Mutating a nanobody against the ATP-cone domain of a ribonucleotide reductase

The binder covers a mostly helical surface on the ATP-cone domain of the vitamin B12-dependent ribonucleoside-diphosphate reductase from Mycobacterium tuberculosis. Along this face, small alanines lie among arginines and a glutamate, with an aspartate in the adjoining loop. The binder is a nanobody of 119 residues.

Target sequence: AKVRRRDGTLVPFDIARIEAAVTRAAREVACDDPDMPGTVAKAVADALGRGIAPVEDIQDCVEARLGEAGLDDVARVYIIYRQRRAELR

Starting nanobody: EVQLVESGGGVVQPGGSLRLSCAASGFTVSGAVMYWYRQAAGIERELIASIGLSGITAYVDSVKGRFTISRDNSENTMYLQMNSLRAEDTGLYYCAADILDDPNDDNYWGQGTLVTVSS

Predicted structure:
């Protein structure tokens, strides 16, 4: 899949970056499940499939997968972190 | 001090193979997302492969099936095995790291190693 950033540029979807972002959010709330970020990142990759997705769809997908796992605290931190990075770019 | 040092570049014929190394110091490779980028003359640096915290890998379509990213935690080194090389693979190859526990969001970069695929 490809990702359309807010400035219109296309970059490759990178599952490793999603895993890292979820890991950062999990650490913020002291969630120490070492397998959860990779599992979420793989589920996001599967849900996006092929084609081009706007970055907001990736954020929504990560949030949804975290919610399904009962990790609303992690989801909130992830969303805030992603929003602040987007505003600073 | 964080340092990344690439090696293994060289001149190779089309269809040939090279293995690039990225030796890391100042952090552990398992605590970072590690990347290979390449840059052909006159073109912006492009991401070609990544390896995540758990060892999960990702590749751009142009290198899938030909390149393999890996890491050796005991040597604190990342590798890129490049097979079936093509003229289009010519360029300067950089390793990069996004260190999770580092408050700075920017990647750390190596100096690059040159790969030339020529007939």

All structures and binding effects described here are predicted by computation, and none is measured in the laboratory. Numbering runs sequentially along each chain and follows no antibody scheme. Every mutation is in the binder, and each mutant is compared with its parent, the best design so far.

1. G52T puts a branched side chain on a CDR2 glycine that only grazes target A16 and E19. The mutant ranks far lower and is dropped. It has no reliable pose, which may mean that threonine lacks room among its neighbours in this parent.

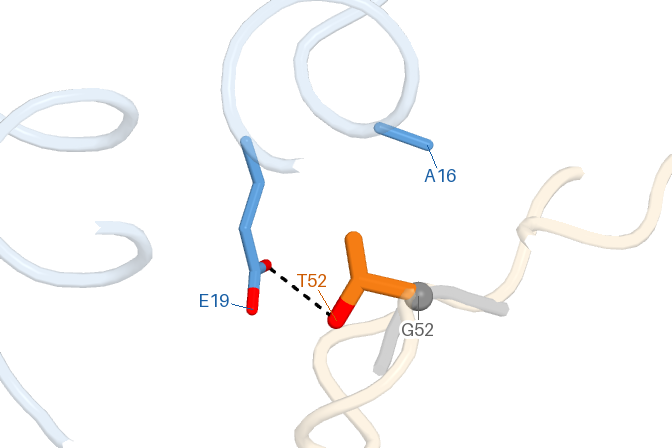
G52T, with the old residue in gray, the new one in orange and target A16 and E19 in blue. Dashes in these pictures mark polar contacts in a single prediction; a bond that most other predictions lack is treated as absent in the text.

2. I51Q makes a CDR2 residue polar where the isoleucine just brushes target A16. The ranking is essentially unchanged, and the parent stays. Glutamine makes the same marginal contact, so this side chain probably contributes little to the interface.

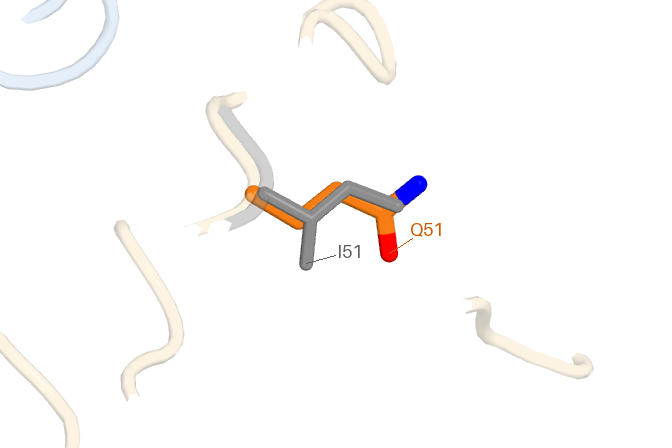
I51Q, with no target residue near enough to draw.

3. S50T adds a methyl group to the CDR2 serine that hydrogen-bonds to target D14. This is expected to hurt binding, and serine is retained. The mutant cannot be placed with confidence. Threonine still has a hydroxyl, so its branching is the likelier problem.

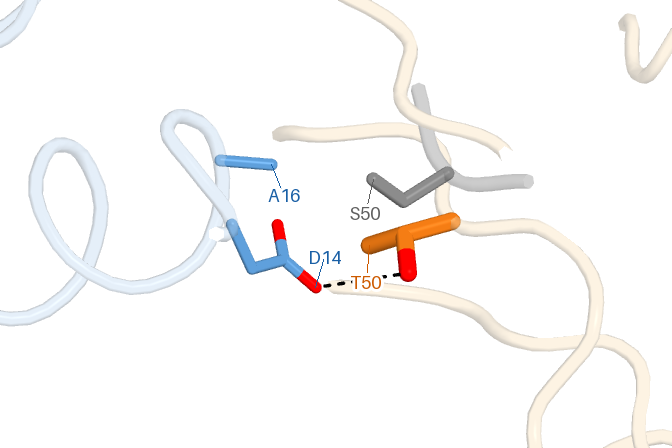
S50T beside target D14 and A16.

4. I56E puts a charge in place of a CDR2 isoleucine that rests against target I15, A16 and K42. It ranks far below the parent and is discarded. No dependable pose emerges. Losing a nonpolar contact plausibly costs more than glutamate could recover from the nearby lysine.

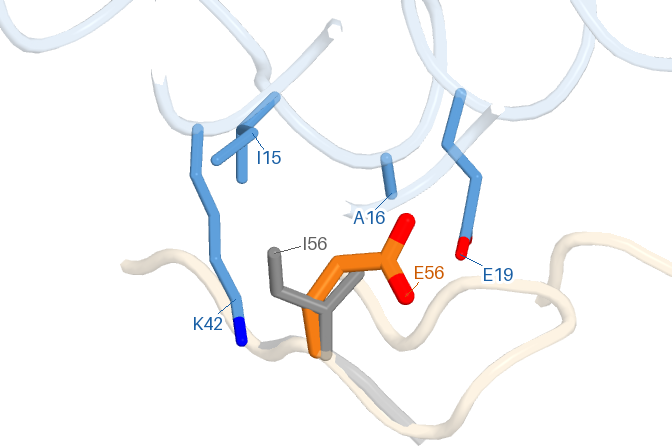
I56E laid onto the parent's pose, with target I15, A16, E19 and K42.

5. G52T is paired with L100V in CDR3. The glycine lightly touches target A16 and E19, while the leucine lies across target A20, T23 and R24. The pair is expected to hurt badly and is not kept. The pose is uncertain, and because G52T does similar damage alone, the result says little about valine.

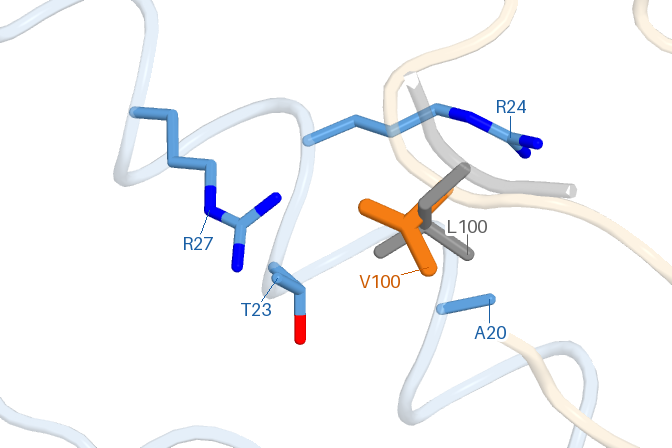
L100V with target A20, T23, R24 and R27.

6. Y35K replaces the CDR1 tyrosine that leans on target R17 and hydrogen-bonds to it. The mutant ranks far lower, leaving the parent in place. There is no trustworthy pose, but removing a ring and bringing a positive charge next to arginine are both plausible causes.

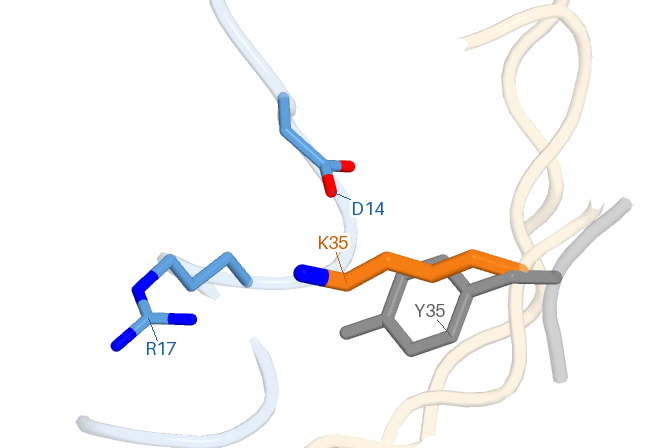
Y35K near target D14 and R17.

7. V33A in CDR1 is combined with G52T in CDR2. Both old residues make only faint contact, the valine with target A16 and A20 and the glycine with target A16 and E19. The mutant ranks higher and becomes the parent. Binder A33 sits against target A16, and binder T52 fits against target I15, A16 and E19, with a hydrogen bond to the glutamate. Binder Y35 shifts from the side chain of target R17 to target D14 and A16, while binder S50 loses its bond to that aspartate. Since G52T alone hurts, trimming position 33 probably makes room for the threonine. What V33A would do alone is untested.

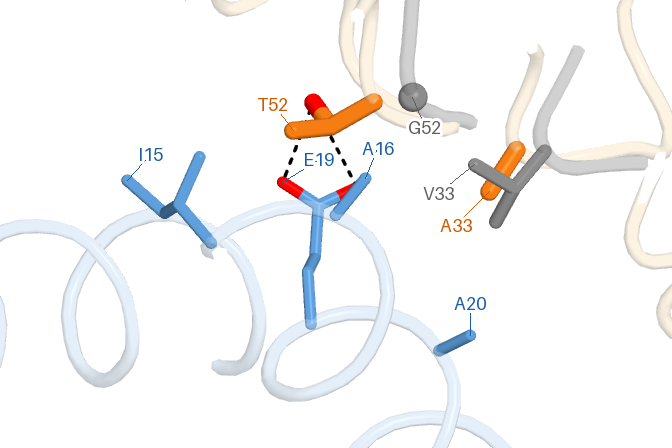
V33A and G52T with target I15, A16, E19 and A20.

8. S50D and S54L change two CDR2 serines. The first now only skims target I15 and A16, while the second hydrogen-bonds to target E19 through both backbone and side chain. Together they are expected to hurt severely, and both are dropped. No reliable pose is found. Leucine removes a bonding hydroxyl and aspartate may repel target D14, but their effects cannot be separated.

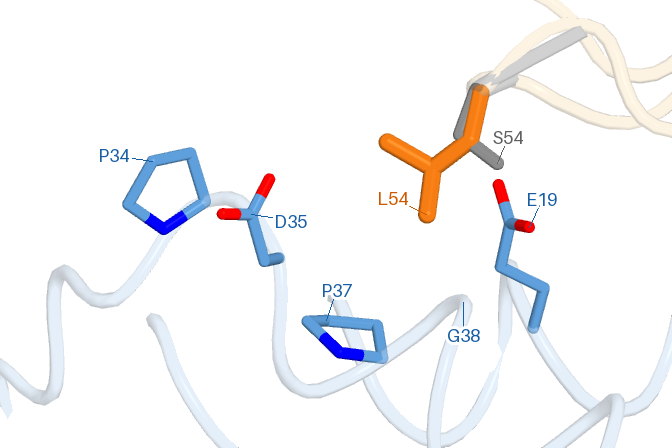
S54L laid onto the parent's pose, with target E19, P34, D35, P37 and G38.

9. Y35H shrinks a CDR1 ring that contacts target D14 and A16 and hydrogen-bonds to target D14 and the backbone of target R17. This mutant ranks far lower and is set aside. Histidine keeps the bond to the aspartate and the contact with the alanine, and binder L47 gains contact with target D14. However, the bond to target R17 disappears, as does a backbone bond from binder L100 to target R24. The smaller ring may seat this parent less well along the helix.

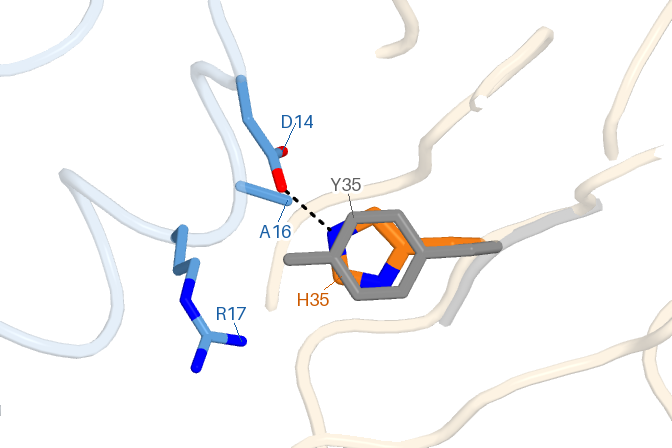
Y35H with target D14, A16 and R17.

10. Y35H is now paired with L100V. The tyrosine contacts target D14, A16 and R17, and the CDR3 leucine lies on target T23, R24 and R27, bonding to R24 through its backbone. The combination is expected to help, and both mutations are carried forward. Binder H35 bonds to target D14, which binder L47 also touches. Binder V100 keeps the leucine's contacts and adds target A20, although binder L53 loses target T23. Only valine distinguishes this mutant from the previous one, so it accounts for the recovery, perhaps because a shorter side chain lets CDR3 settle closer to the helix.

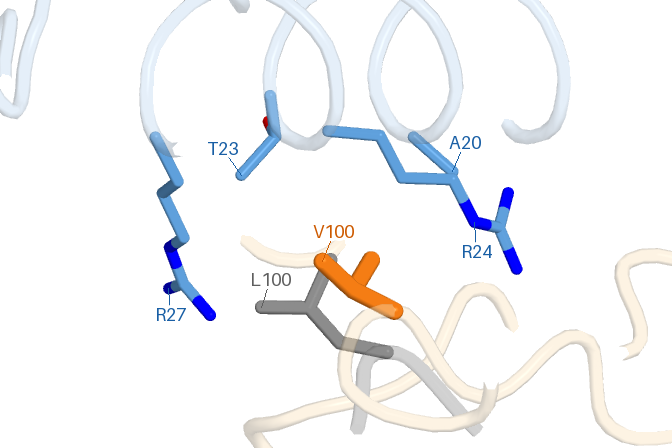
L100V against target A20, T23, R24 and R27.

11. S50T comes with D101N. The CDR2 serine is in slight contact with target D14, I15 and A16, and the CDR3 aspartate forms a salt bridge with target R27. The mutant ranks far lower, so neither is kept. Its pose is unresolved. S50T hurts alone in an earlier parent, and neutralizing the aspartate may add to that cost.

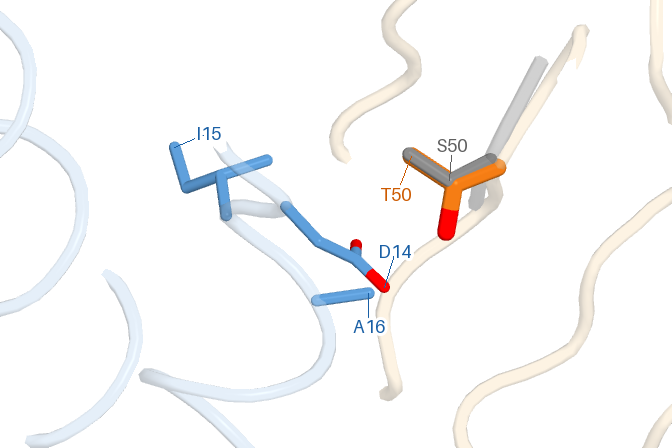
S50T next to target D14, I15 and A16.

12. D102S removes a CDR3 charge that has no consistent partner on the target. The mutant ranks about level with the parent, which stays. Serine finds no partner either. A salt bridge from binder D105 to target R85 is lost at no evident cost.

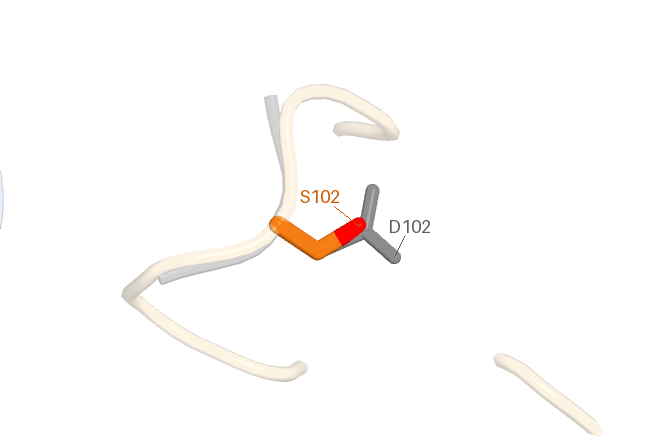
D102S, with no target residue within drawing distance.

13. D105P places proline where a CDR3 aspartate touches target R85 and forms a salt bridge with it. It is expected to make little difference and is not adopted. Proline still lies against that arginine, and a backbone hydrogen bond to it may compensate for the missing charge.

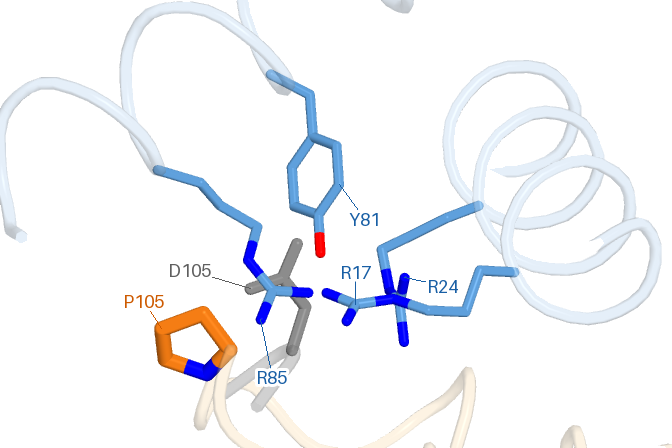
D105P among target R17, R24, Y81 and R85.

14. H35R in CDR1 accompanies L53Q in CDR2. The histidine touches and hydrogen-bonds to target D14, while the leucine covers target A20 and bonds to target E19 through its backbone. The pair ranks far lower and is discarded, with no dependable pose. Arginine, like lysine before it, may be repelled by target R17, though the loss of the nonpolar leucine could also be responsible.

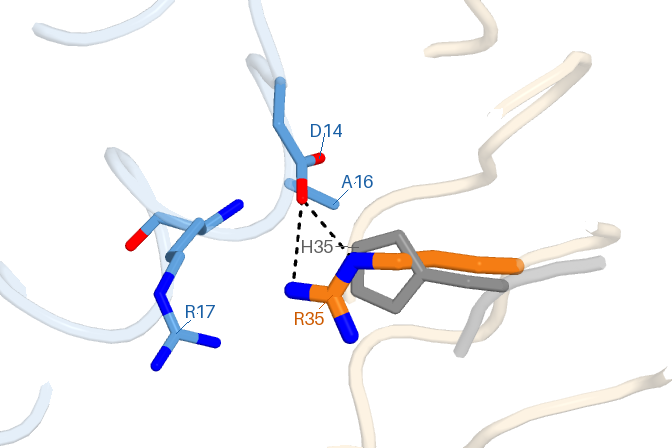
H35R with target D14, A16 and R17.

15. D105E lengthens by one carbon the CDR3 aspartate paired with target R85. The change is expected to hurt greatly, and aspartate stays. Yet glutamate forms salt bridges with target R84 and R85, bonds to the latter through its backbone and touches target R24. These contacts do not explain the result.

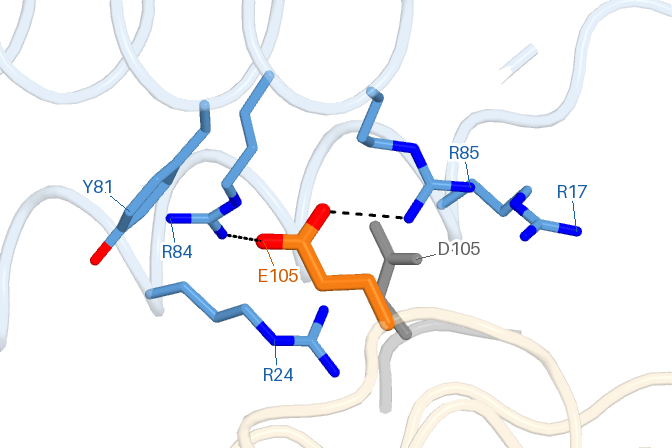
D105E with target R17, R24, Y81, R84 and R85.

16. V100G removes the CDR3 side chain that spans target A20, T23, R24 and R27. The mutant ranks far below the parent and is dropped. Glycine scarcely reaches target R24. Despite some new contacts elsewhere, binder D101 loses its salt bridge to target R27, and binder V60 leaves target P12. The valine probably both covers the helix and positions the neighbouring aspartate.

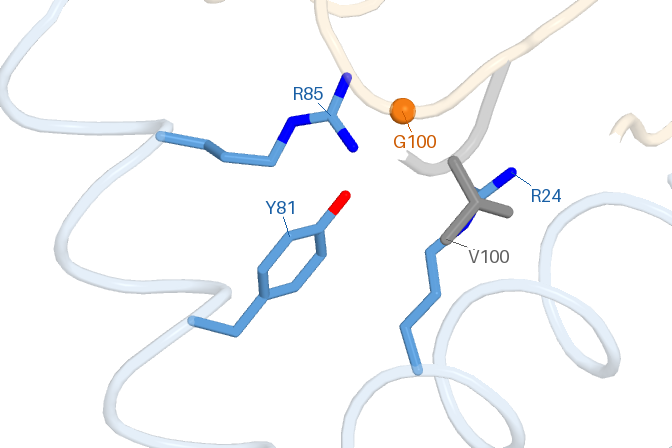
V100G, with the parent laid onto the mutant's pose and target R24, Y81 and R85 drawn.

17. I56F and D101E enlarge two residues, the CDR2 isoleucine now resting on target G38 and K42 and the CDR3 aspartate paired with target R27. The mutant ranks lower and is not kept. Phenylalanine holds the same contacts, whereas glutamate only grazes the arginine. The lost salt bridge is a likely cause, although neither mutation is tested alone.

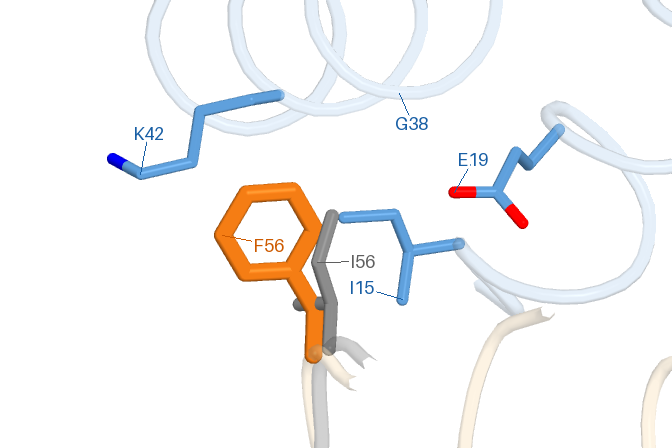
I56F with target I15, E19, G38 and K42.

18. H35Y restores tyrosine in CDR1, where histidine touches and bonds to target D14. The ranking hardly moves, so histidine remains. Tyrosine keeps that bond and regains target A16 and the backbone of target R17. Meanwhile binder L47 loses target P12 and D14, and binder D98 loses a salt bridge to target R17. With valine at binder position 100, these gains and losses seem to balance.

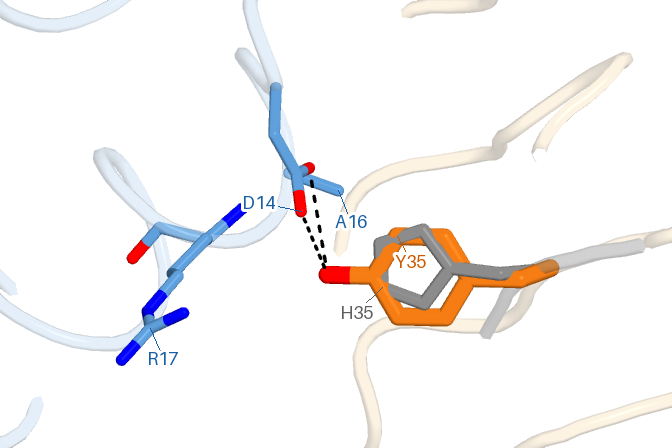
H35Y beside target D14, A16 and R17.

19. D98Y puts an aromatic ring in place of a CDR3 aspartate that forms salt bridges with target R17 and R24. The mutant ranks higher and becomes the parent. Tyrosine lies against target R17 and A20 and hydrogen-bonds to target R24. A backbone bond to target R24 passes from binder V100 to binder D102, and binder N107 loses its bond to target R17. Covering the surface between the arginines may be worth more than charge pairs that compete with water.

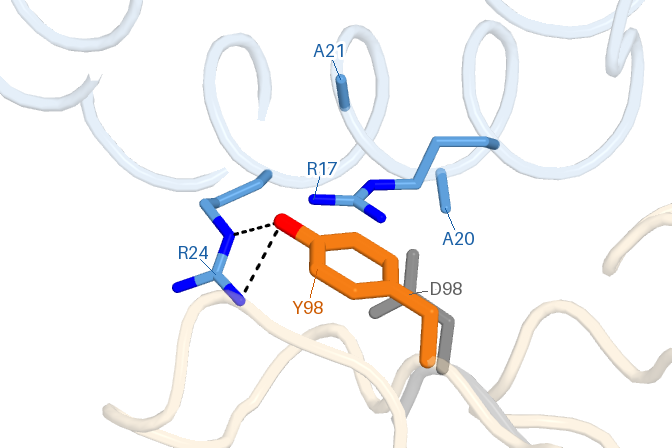
D98Y with target R17, A20, A21 and R24.

The best design is mutant 19, which carries V33A, Y35H, G52T, D98Y and L100V. It ranks far higher than the starting nanobody, and its interface is predicted with confidence.

Final sequence: EVQLVESGGGVVQPGGSLRLSCAASGFTVSGAAMHWYRQAAGIERELIASITLSGITAYVDSVKGRFTISRDNSENTMYLQMNSLRAEDTGLYYCAAYIVDDPNDDNYWGQGTLVTVSS

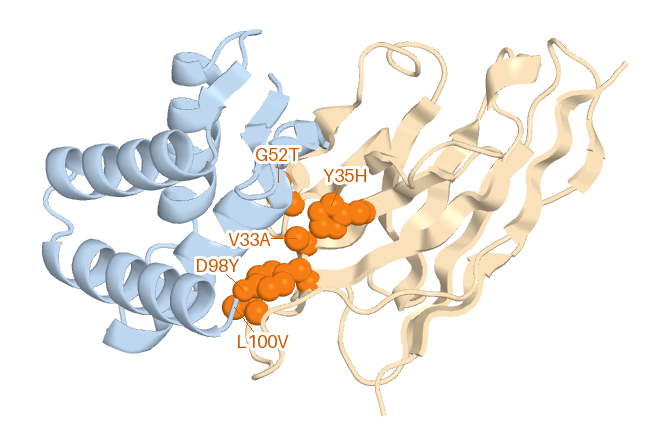
The final complex, with the target in pale blue, the binder in pale orange and the side chains that differ from the start as orange spheres.

The predictions favor a binder that fits closely over target A16 and A20 and bonds to the charged residues around them. Near target A16, they favor alanine at binder position 33 together with threonine at 52. Binder T52, L53 and S54 then hold target E19 through side-chain and backbone hydrogen bonds. Binder position 35 suits a ring that can bond to target D14, and histidine and tyrosine serve about equally once position 100 is valine. Serine at binder position 50 and nonpolar isoleucine at 56 are best left in place, and framework L47 and V60 cover target P12.

In CDR3, the predictions favor tyrosine at 98 between target R17 and R24, a compact valine at 100 against the helix, and probably aspartate at 101 for target R27. Binder positions 51, 102 and 105 each tolerate a substitution without gaining from it.

The changes they disfavor are threonine at binder position 52 while 33 is still valine, histidine at 35 while 100 is still leucine, a long positive side chain at 35, threonine at 50, glutamate at 56 or 105, and glycine at 100. Extra salt bridges do not reliably improve predicted binding on this arginine-rich surface, and a mutation that hurts alone can belong to a better design when a second side chain is trimmed.